A nanobody on a bacterial SET domain: changes at the interface

The target was a SET domain-containing protein from bacteria, a member of a fold best known for lysine methyltransferases. The binder was a nanobody, a single antibody domain that reaches its target through three loops, CDR1, CDR2 and CDR3. Residues are numbered sequentially along each chain as shown.

Target sequence: MLKLASKVYLSSSKIPNSGRGVFAKENIKKGEIIEVAPILVLIYKDIVDTKWNLLFEYYFWMDDFIVLALGYGSLYNHSKNPNCKYKINREKKTITFTAIKDIKKDEEIVFNYKGTTNPKTPLWFER

Starting binder sequence: QVQLVESGGGVVQTGDSLMLSCTVSGHIDEYYYLGWFRQTPRKQREFVAAIRPKDDIPIYGNSVKGRFTVSRDNAKNMVYLRMNSLKPEDTAVYFCAVLKLGAGLRYILENVEYWGQGTQVTVSS

Predicted starting complex, target first:
Amino acid sequence: MLKLASKVYLSSSKIPNSGRGVFAKENIKKGEIIEVAPILVLIYKDIVDTKWNLLFEYYFWMDDFIVLALGYGSLYNHSKNPNCKYKINREKKTITFTAIKDIKKDEEIVFNYKGTTNPKTPLWFER
Amino acid sequence: QVQLVESGGGVVQTGDSLMLSCTVSGHIDEYYYLGWFRQTPRKQREFVAAIRPKDDIPIYGNSVKGRFTVSRDNAKNMVYLRMNSLKPEDTAVYFCAVLKLGAGLRYILENVEYWGQGTQVTVSS
């Protein structure tokens, strides 16, 4: 089931060179689902041969497939100190964003782009 | 542990071609990318190109489209960057890198696990 991101808004990010970011409209509790958005599932071959465009900066590059997240999904910015995580469900074609700590009103919601889960490739050096 | 050693840099003229090589030591998971970044003194490192051992599918940065080619030699554990139609704007230190793609290429520098020492490419007018 999709879940609208009713507790967020877009504004200019305070993260350097990050453009717009997604911010909490009200307090969000740790463990709360922020958004369940639809995704477009794409294959590498269809994308990597195309002329470069802005979408390359917003795709989720999974091991075996590429995702374009709808809703606010592709607009969340990166941080090494995230307050949010995401999980992709390929069968249901959704992405779920979940708070991993309490997020205060007007705080930017961010996740770690490097920390993307990859079920086929364990990161043995990431302890 | 992974080690990366670049070679092939040098001084060339506008319009020339040059090939950079990177010897990769150690084991790299098949879903990791082998690639190239470059840096000029006033800017952060810029993504140039990368290729994945699993399927040899390349990805290119916008600034090098159609001019540069990334490739691998599976037997020698090497990655190459062929640079054609070089411009003065291509003058930079070029770094070999091992990275894993994730959410968005905007923050691709955060995905780099290992860096080489870099090799200088200078393109004279």
């Amino acid at each position: 089931m999709l879940k609208l991101a009713s507790k967020v808004y877009l504004s200019s990010s305070k993260i350097p060179n990050s453009g717009r970011g997604v911010f909490a409209k009200e307090n969000i509790k740790k463990g709360e689902i922020i958004e369940v958005a639809p995704i477009l599932v794409l294959i590498y071959k269809d994308i990597v041969d195309t002329k470069w465009n802005l979408l390359f900066e917003y795709y989720f590059w999974m091991d075996d497939f590429i995702v374009l997240a709808l809703g606010y999904g592709s607009l969340y910015n990166h941080s090494k100190n995230p307050n949010c995580k995401y999980k992709i469900n390929r069968e249901k074609k959704t992405i779920t964003f979940t708070a991993i700590k309490d997020i205060k009103k007007d705080e930017e919601i961010v996740f770690n782009y490097k920390g993307t889960t990859n079920p086929k490739t364990p990161l043995w050096f990431e302890r | 542990q992974v080690q990366l050693v670049e070679s092939g840099g040098g001084v060339v003229q506008t319009g020339d071609s040059l090939m950079l090589s990177c010897t990769v030591s150690g084991h790299i998971d098949e879903y990791y990318y082998l690639g190239w970044f470059r840096q000029t003194p006033r800017k952060q490192r810029e993504f140039v190109a990368a290729i994945r051992p699993k399927d040899d599918i390349p990805i290119y940065g916008n600034s090098v489209k159609g001019r540069f080619t990334v490739s691998r030699d599976n037997a020698k554990n090497m990655v190459y960057l062929r640079m054609n139609s070089l411009k003065p704007e291509d003058t930079a230190v070029y770094f070999c890198a091992v990275l894993k793609l994730g959410a968005g290429l905007r923050y691709i520098l955060e995905n780099v696990e290992y860096w080489g020492q870099g090799t200088q490419v200078t393109v004279s007018s």

No laboratory measurements were used: the structures and the binding outcomes alike are computer predictions.

The target's site combined an aromatic patch (F56, Y58, Y59, F60, W61, F111, Y113) with acidic D63 and D64, basic K80 and K114, and polar N17, S18, N77 and H78. In the starting model, the binder's CDR3 covered most of it. L101, A103 and L105 lay against the aromatic patch, G102 and G104 made backbone-to-backbone hydrogen bonds with W61 and Y59, and R106 and Y107 reached the polar residues. K100 paired with D63, E110 with K80 and E113 with K114. From CDR1, Y31 met D63 and D64; from CDR2, I57 and I59 rested on V48.

The first mutant changed one CDR3 residue, N111→Q. Carrying it, the binder was predicted to bind better than the starting design, and it became the incumbent. Both side chains made only marginal contact with the target's Y113 and K114. Glutamine keeps the amide and adds length, but the contacts at 111 do not explain the gain. Elsewhere, binder Y33 gained a hydrogen bond to Y44.

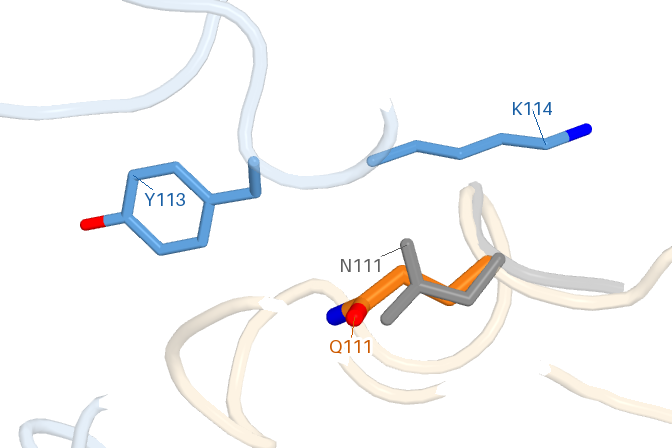
Close-up of N111→Q, with the old side chain gray, the new one orange, and the target's Y113 and K114 blue. In every panel, a dashed line is a polar contact in that particular model; the description keeps to bonds found in a majority of the models.

The next mutant combined R52→V and D55→V in CDR2 with G104→R and E113→W in CDR3. The set is worth a look, because it was predicted to impair binding severely; the incumbent stood. R52 had hydrogen-bonded to the backbone of D63, G104 to that of Y59, and E113 had formed a salt bridge with K114. The model gave no dependable placement for the mutant, so the four effects cannot be separated. One plausible factor is the loss of charge pairing at 113, since tryptophan is neutral.

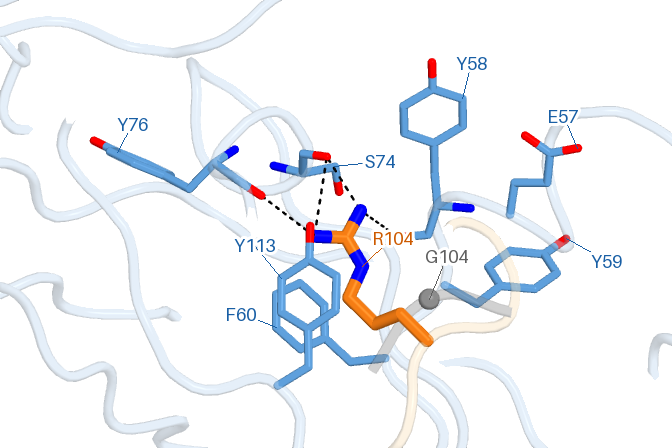
Close-up of G104→R, with target residues including Y58, Y59, F60 and Y113.

A103→L and L105→F came next, both in CDR3. The sequence containing them was predicted to bind the target more tightly, and it became the incumbent. A103 had touched F60, F111 and Y113; L103 kept those neighbors and added H78, though it lost a backbone hydrogen bond with Y113. F105 kept its predecessor's contacts with W52, F56 and W61. Greater hydrophobic bulk against an aromatic surface probably helped, but the two changes were not tested apart.

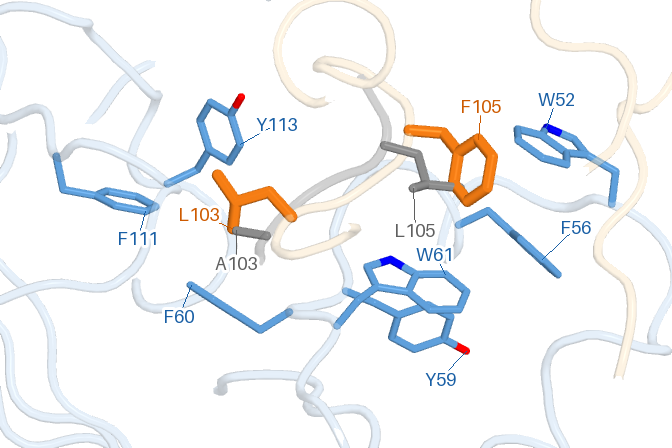
Close-up of A103→L and L105→F beside the target's F56, F60, W61, F111 and Y113.

The following mutant altered two neighbors in CDR3, F105→M and R106→Y. Carrying both, the binder was predicted to bind far worse than the incumbent, which was kept. R106 had hydrogen-bonded through its side chain to the backbones of E57, S74 and Y76, and also to N77. No reliable pose emerged for the mutant. Tyrosine has fewer hydrogen-bonding groups than arginine and no positive charge, which may have mattered, but the methionine cannot be excluded as a cause.

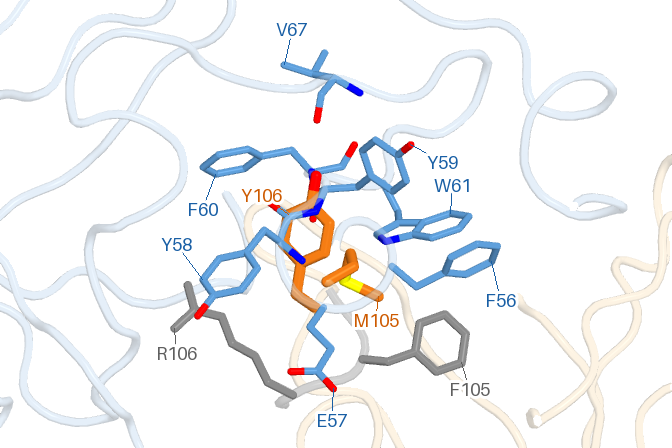
Close-up of F105→M and R106→Y, laid onto the earlier design's pose, near the target's F56, E57, Y58 and W61.

D29→S, in CDR1, is worth a look because it was not predicted to move binding appreciably; the incumbent stayed. D29 had sat near the target's E126, two like charges, while S29 made no lasting contact. Removing that mild repulsion apparently counted for little, perhaps because the site lies at the edge of the interface.

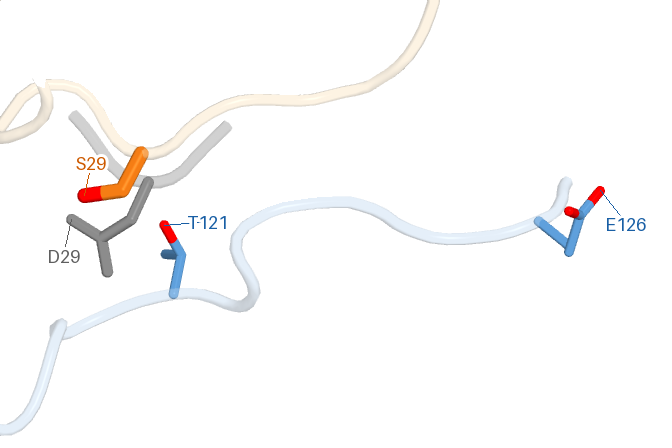
Close-up of D29→S, with the target's T121 and E126.

Another mutant paired P58→Y in CDR2 with G104→R in CDR3. The sequence containing them was predicted to bind the target far more loosely, so the incumbent remained. Y58, like P58, made only slight contact with V48. R104 gained many contacts, touching Y58, F60 and S74 and hydrogen-bonding to the backbones of G73, S74 and Y76. Yet G104's backbone hydrogen bond with Y59 disappeared, as did F105's with F56. The bulky side chain may have disturbed the close backbone pairing, at a cost the new contacts did not repay.

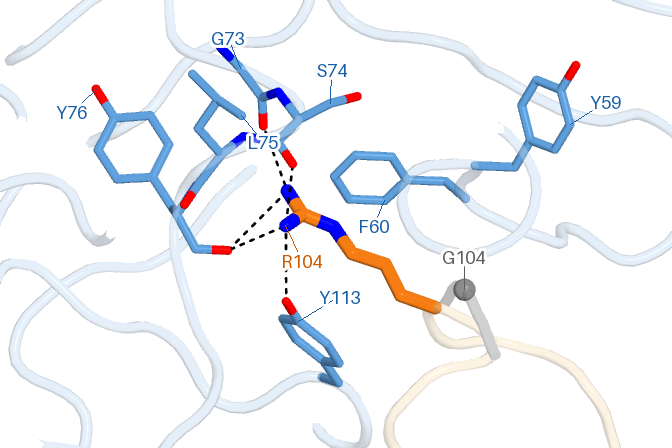
Close-up of G104→R, with the target's Y59, F60, G73, S74 and Y76.

G104→M was then tried with Q111→F, both in CDR3. Carrying them, the binder was predicted to bind far worse than the incumbent, which was retained. The backbone hydrogen bond with Y59 was lost again, and M104 made only glancing contacts. F105 also lost its contacts with F56, while F111 stayed against Y113 as Q111 had. An uncharged side chain at 104 thus coincided with the same loss, which suggests that size matters there, though the pairing with Q111→F leaves some doubt.

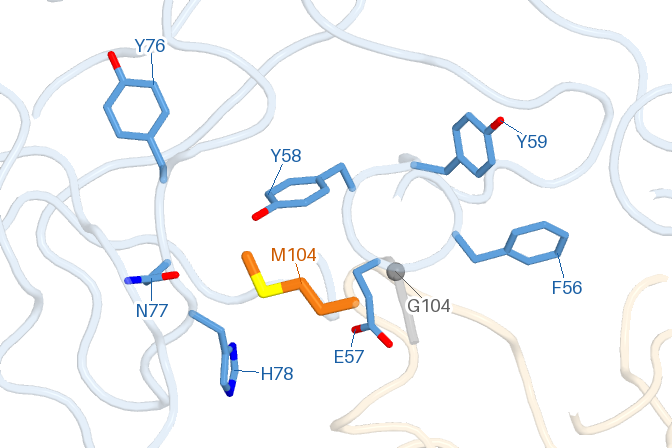
Close-up of G104→M, with target residues including E57, Y58, Y59 and Y76.

The next mutant joined Y32→H in CDR1 to Q111→Y in CDR3. The pair is worth a look, because it was predicted to impair binding, and the incumbent was kept. Position 32 had no lasting target contact before or after. Y111 held Y113 and added K114, but R106 lost its hydrogen bonds to the backbones of E57 and S74. That loss may outweigh the extra aromatic contact; which change caused it is unknown.

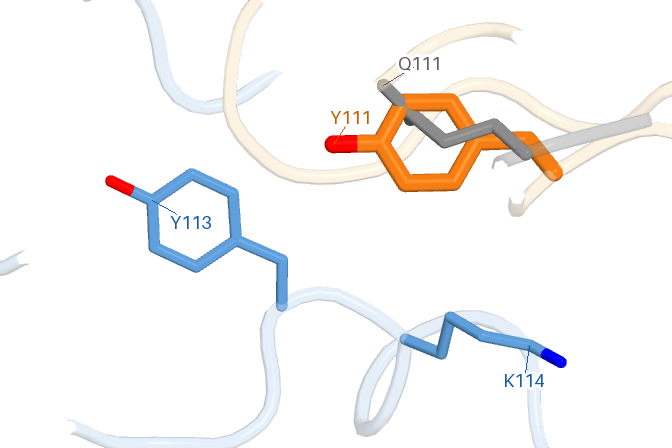
Close-up of Q111→Y beside the target's Y113 and K114.

R106→L was tested alone. The sequence containing it was predicted to bind the target far more loosely, and the incumbent stood. Leucine can fill space but cannot form the hydrogen bonds that R106 made to N77 and to the backbones of E57, S74 and Y76. Losing them is the likely reason, though the mutant had no trustworthy pose to confirm it.

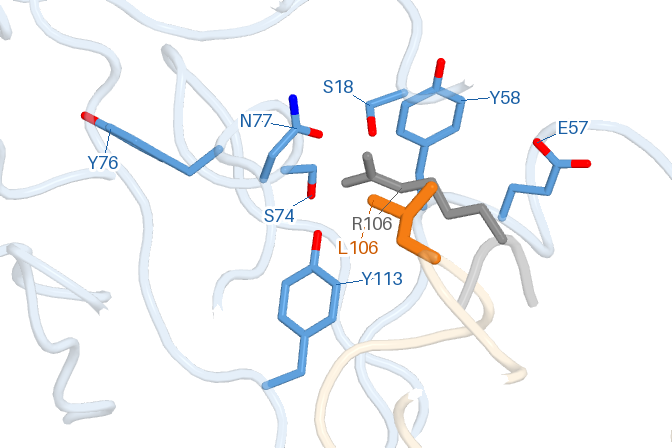
Close-up of R106→L, with target residues including E57, Y58, S74, Y76 and N77.

Y107→D, also in CDR3, was another single change. Carrying it, the binder was predicted to bind far worse than the incumbent, which was kept. Y107 had lain against H78, with hydrogen bonds to that residue's backbone and to N77. D107 only grazed H78 and Y113, and R106 lost its own bond to N77. Aspartate is small and has no aromatic ring, so it probably could not cover this surface.

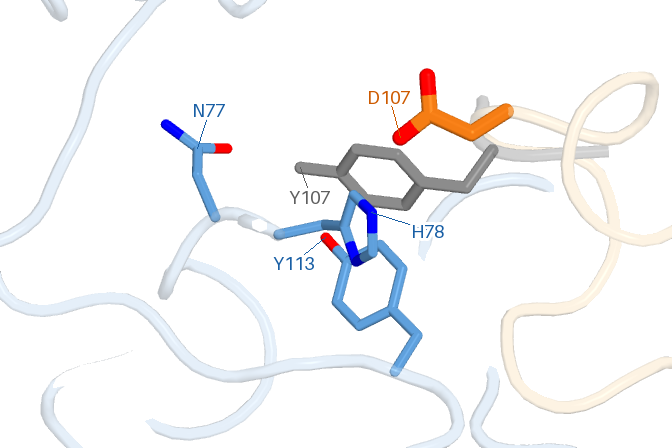
Close-up of Y107→D, with the target's N77, H78 and Y113.

L34→V, in CDR1, is worth a look because it was predicted to improve binding, and it was carried forward. Neither side chain had a lasting target contact, and R106 even lost a hydrogen bond to the backbone of S74. The contacts do not explain the gain.

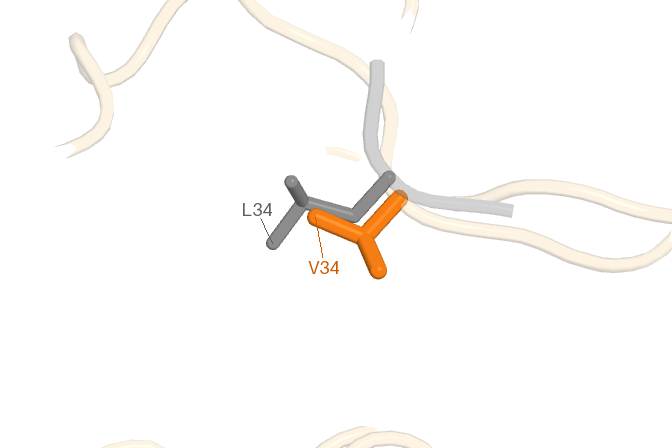
Close-up of L34→V, where no target residue lies close enough to be drawn.

K100→R and Y107→H followed, both in CDR3. The sequence containing them was predicted to bind the target more tightly, and it became the incumbent. R100 kept the salt bridge with D63. H107 kept the hydrogen bonds to N77 and to the backbone of H78, and now lay against both residues. Histidine retains an aromatic ring and polar groups, which may be why it was tolerated here; the gain itself cannot be assigned to either change.

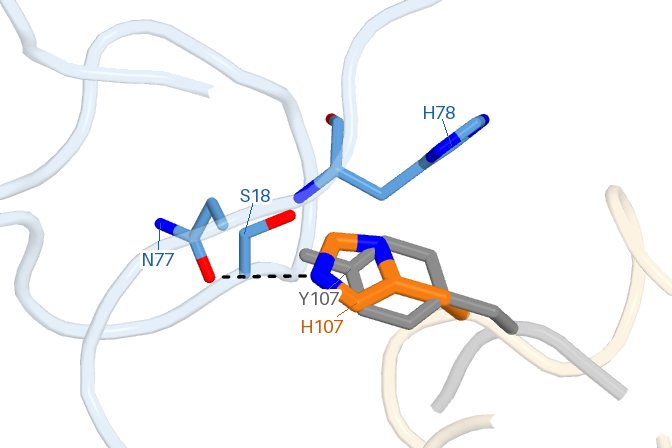
Close-up of Y107→H, with the target's S18, N77 and H78.

Y31→K changed a CDR1 residue facing the acidic pair. Carrying it, the binder was predicted to bind far worse than the incumbent, which stayed. Y31 had touched D63 and D64 and hydrogen-bonded to D64. K31 formed a salt bridge with D63, and K54 gained one with D64. These look favorable on paper, so the contacts do not account for so large a loss.

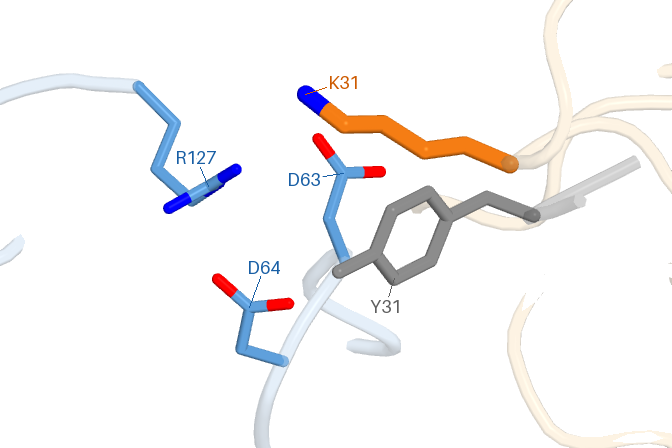
Close-up of Y31→K, with the target's D63, D64 and R127.

The next mutant combined Y31→S in CDR1, P58→T in CDR2, and L99→I and E110→D in CDR3. The set is worth a look, because it was predicted to improve binding, and it was carried forward. S31 only brushed D63, while K54 gained a salt bridge with D64. D110 still touched H78 but, being shorter, no longer bridged to K80. T58 had little contact and I99 none that lasted. K54's new bridge may have offset some losses, but the gain belongs to the set.

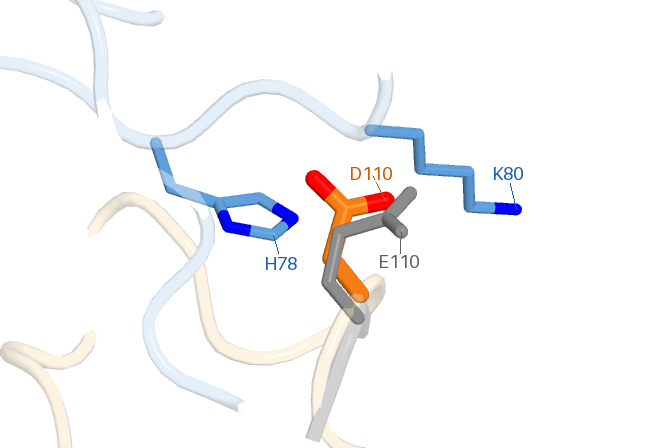
Close-up of E110→D, with the target's H78 and K80.

The last mutant made four changes in CDR3: L101→I, G102→R, H107→Y and D110→Y. The sequence containing them was predicted to bind the target far more loosely, and the incumbent stood. L101 had rested on W61, and G102 had shared a backbone hydrogen bond with it. The model could not settle on a pose. Arginine in place of glycine may have crowded that pairing, but nothing isolates it from the other three changes.

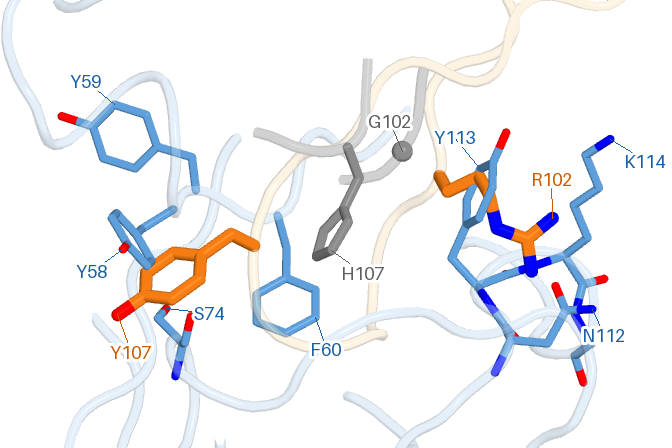
Close-up of G102→R and H107→Y, laid onto the earlier design's pose, with target residues including Y58, Y59, F60 and Y113.

The best design overall was therefore the mutant carrying Y31→S, P58→T, L99→I and E110→D on top of the earlier accepted changes. It was predicted to bind far better than the starting design.

Final binder sequence: QVQLVESGGGVVQTGDSLMLSCTVSGHIDESYYVGWFRQTPRKQREFVAAIRPKDDITIYGNSVKGRFTVSRDNAKNMVYLRMNSLKPEDTAVYFCAVIRLGLGFRHILDQVEYWGQGTQVTVSS

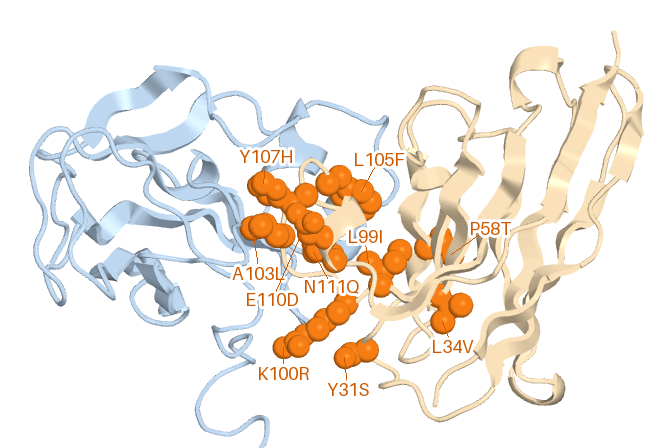
The whole final complex, with the target pale blue, the binder pale orange, and the side chains that differ from the start shown as orange spheres.

What the predictions favor for this target is a CDR3 that is hydrophobic in its middle and polar beyond it. L101, L103 and F105 cover the aromatic patch, where large hydrophobic side chains suit best. G102 and G104 pair with the target's backbone at W61 and Y59. Every mutant with a larger side chain at either position was predicted to do far worse, always alongside other changes, so glycine is the prudent choice. R106 is the clearest requirement: leucine alone was heavily penalized, and tyrosine fared no better in a pair. Position 107 wants an aromatic residue that can also hydrogen-bond to N77 and H78; tyrosine and histidine both served, and aspartate did not. At 111, glutamine is favored over asparagine, while aromatic replacements appeared only in weaker pairs. A positive charge at 100 and a negative one at 113 match D63 and K114 in most models, although the final model shows R100 against Y113 and K114 instead. In CDR1, lysine at 31 is best avoided, while serine was acceptable within a successful set. In CDR2, I57 and I59 supply hydrophobic contact with V48 and K54 can meet D64, but none of these three was tested directly.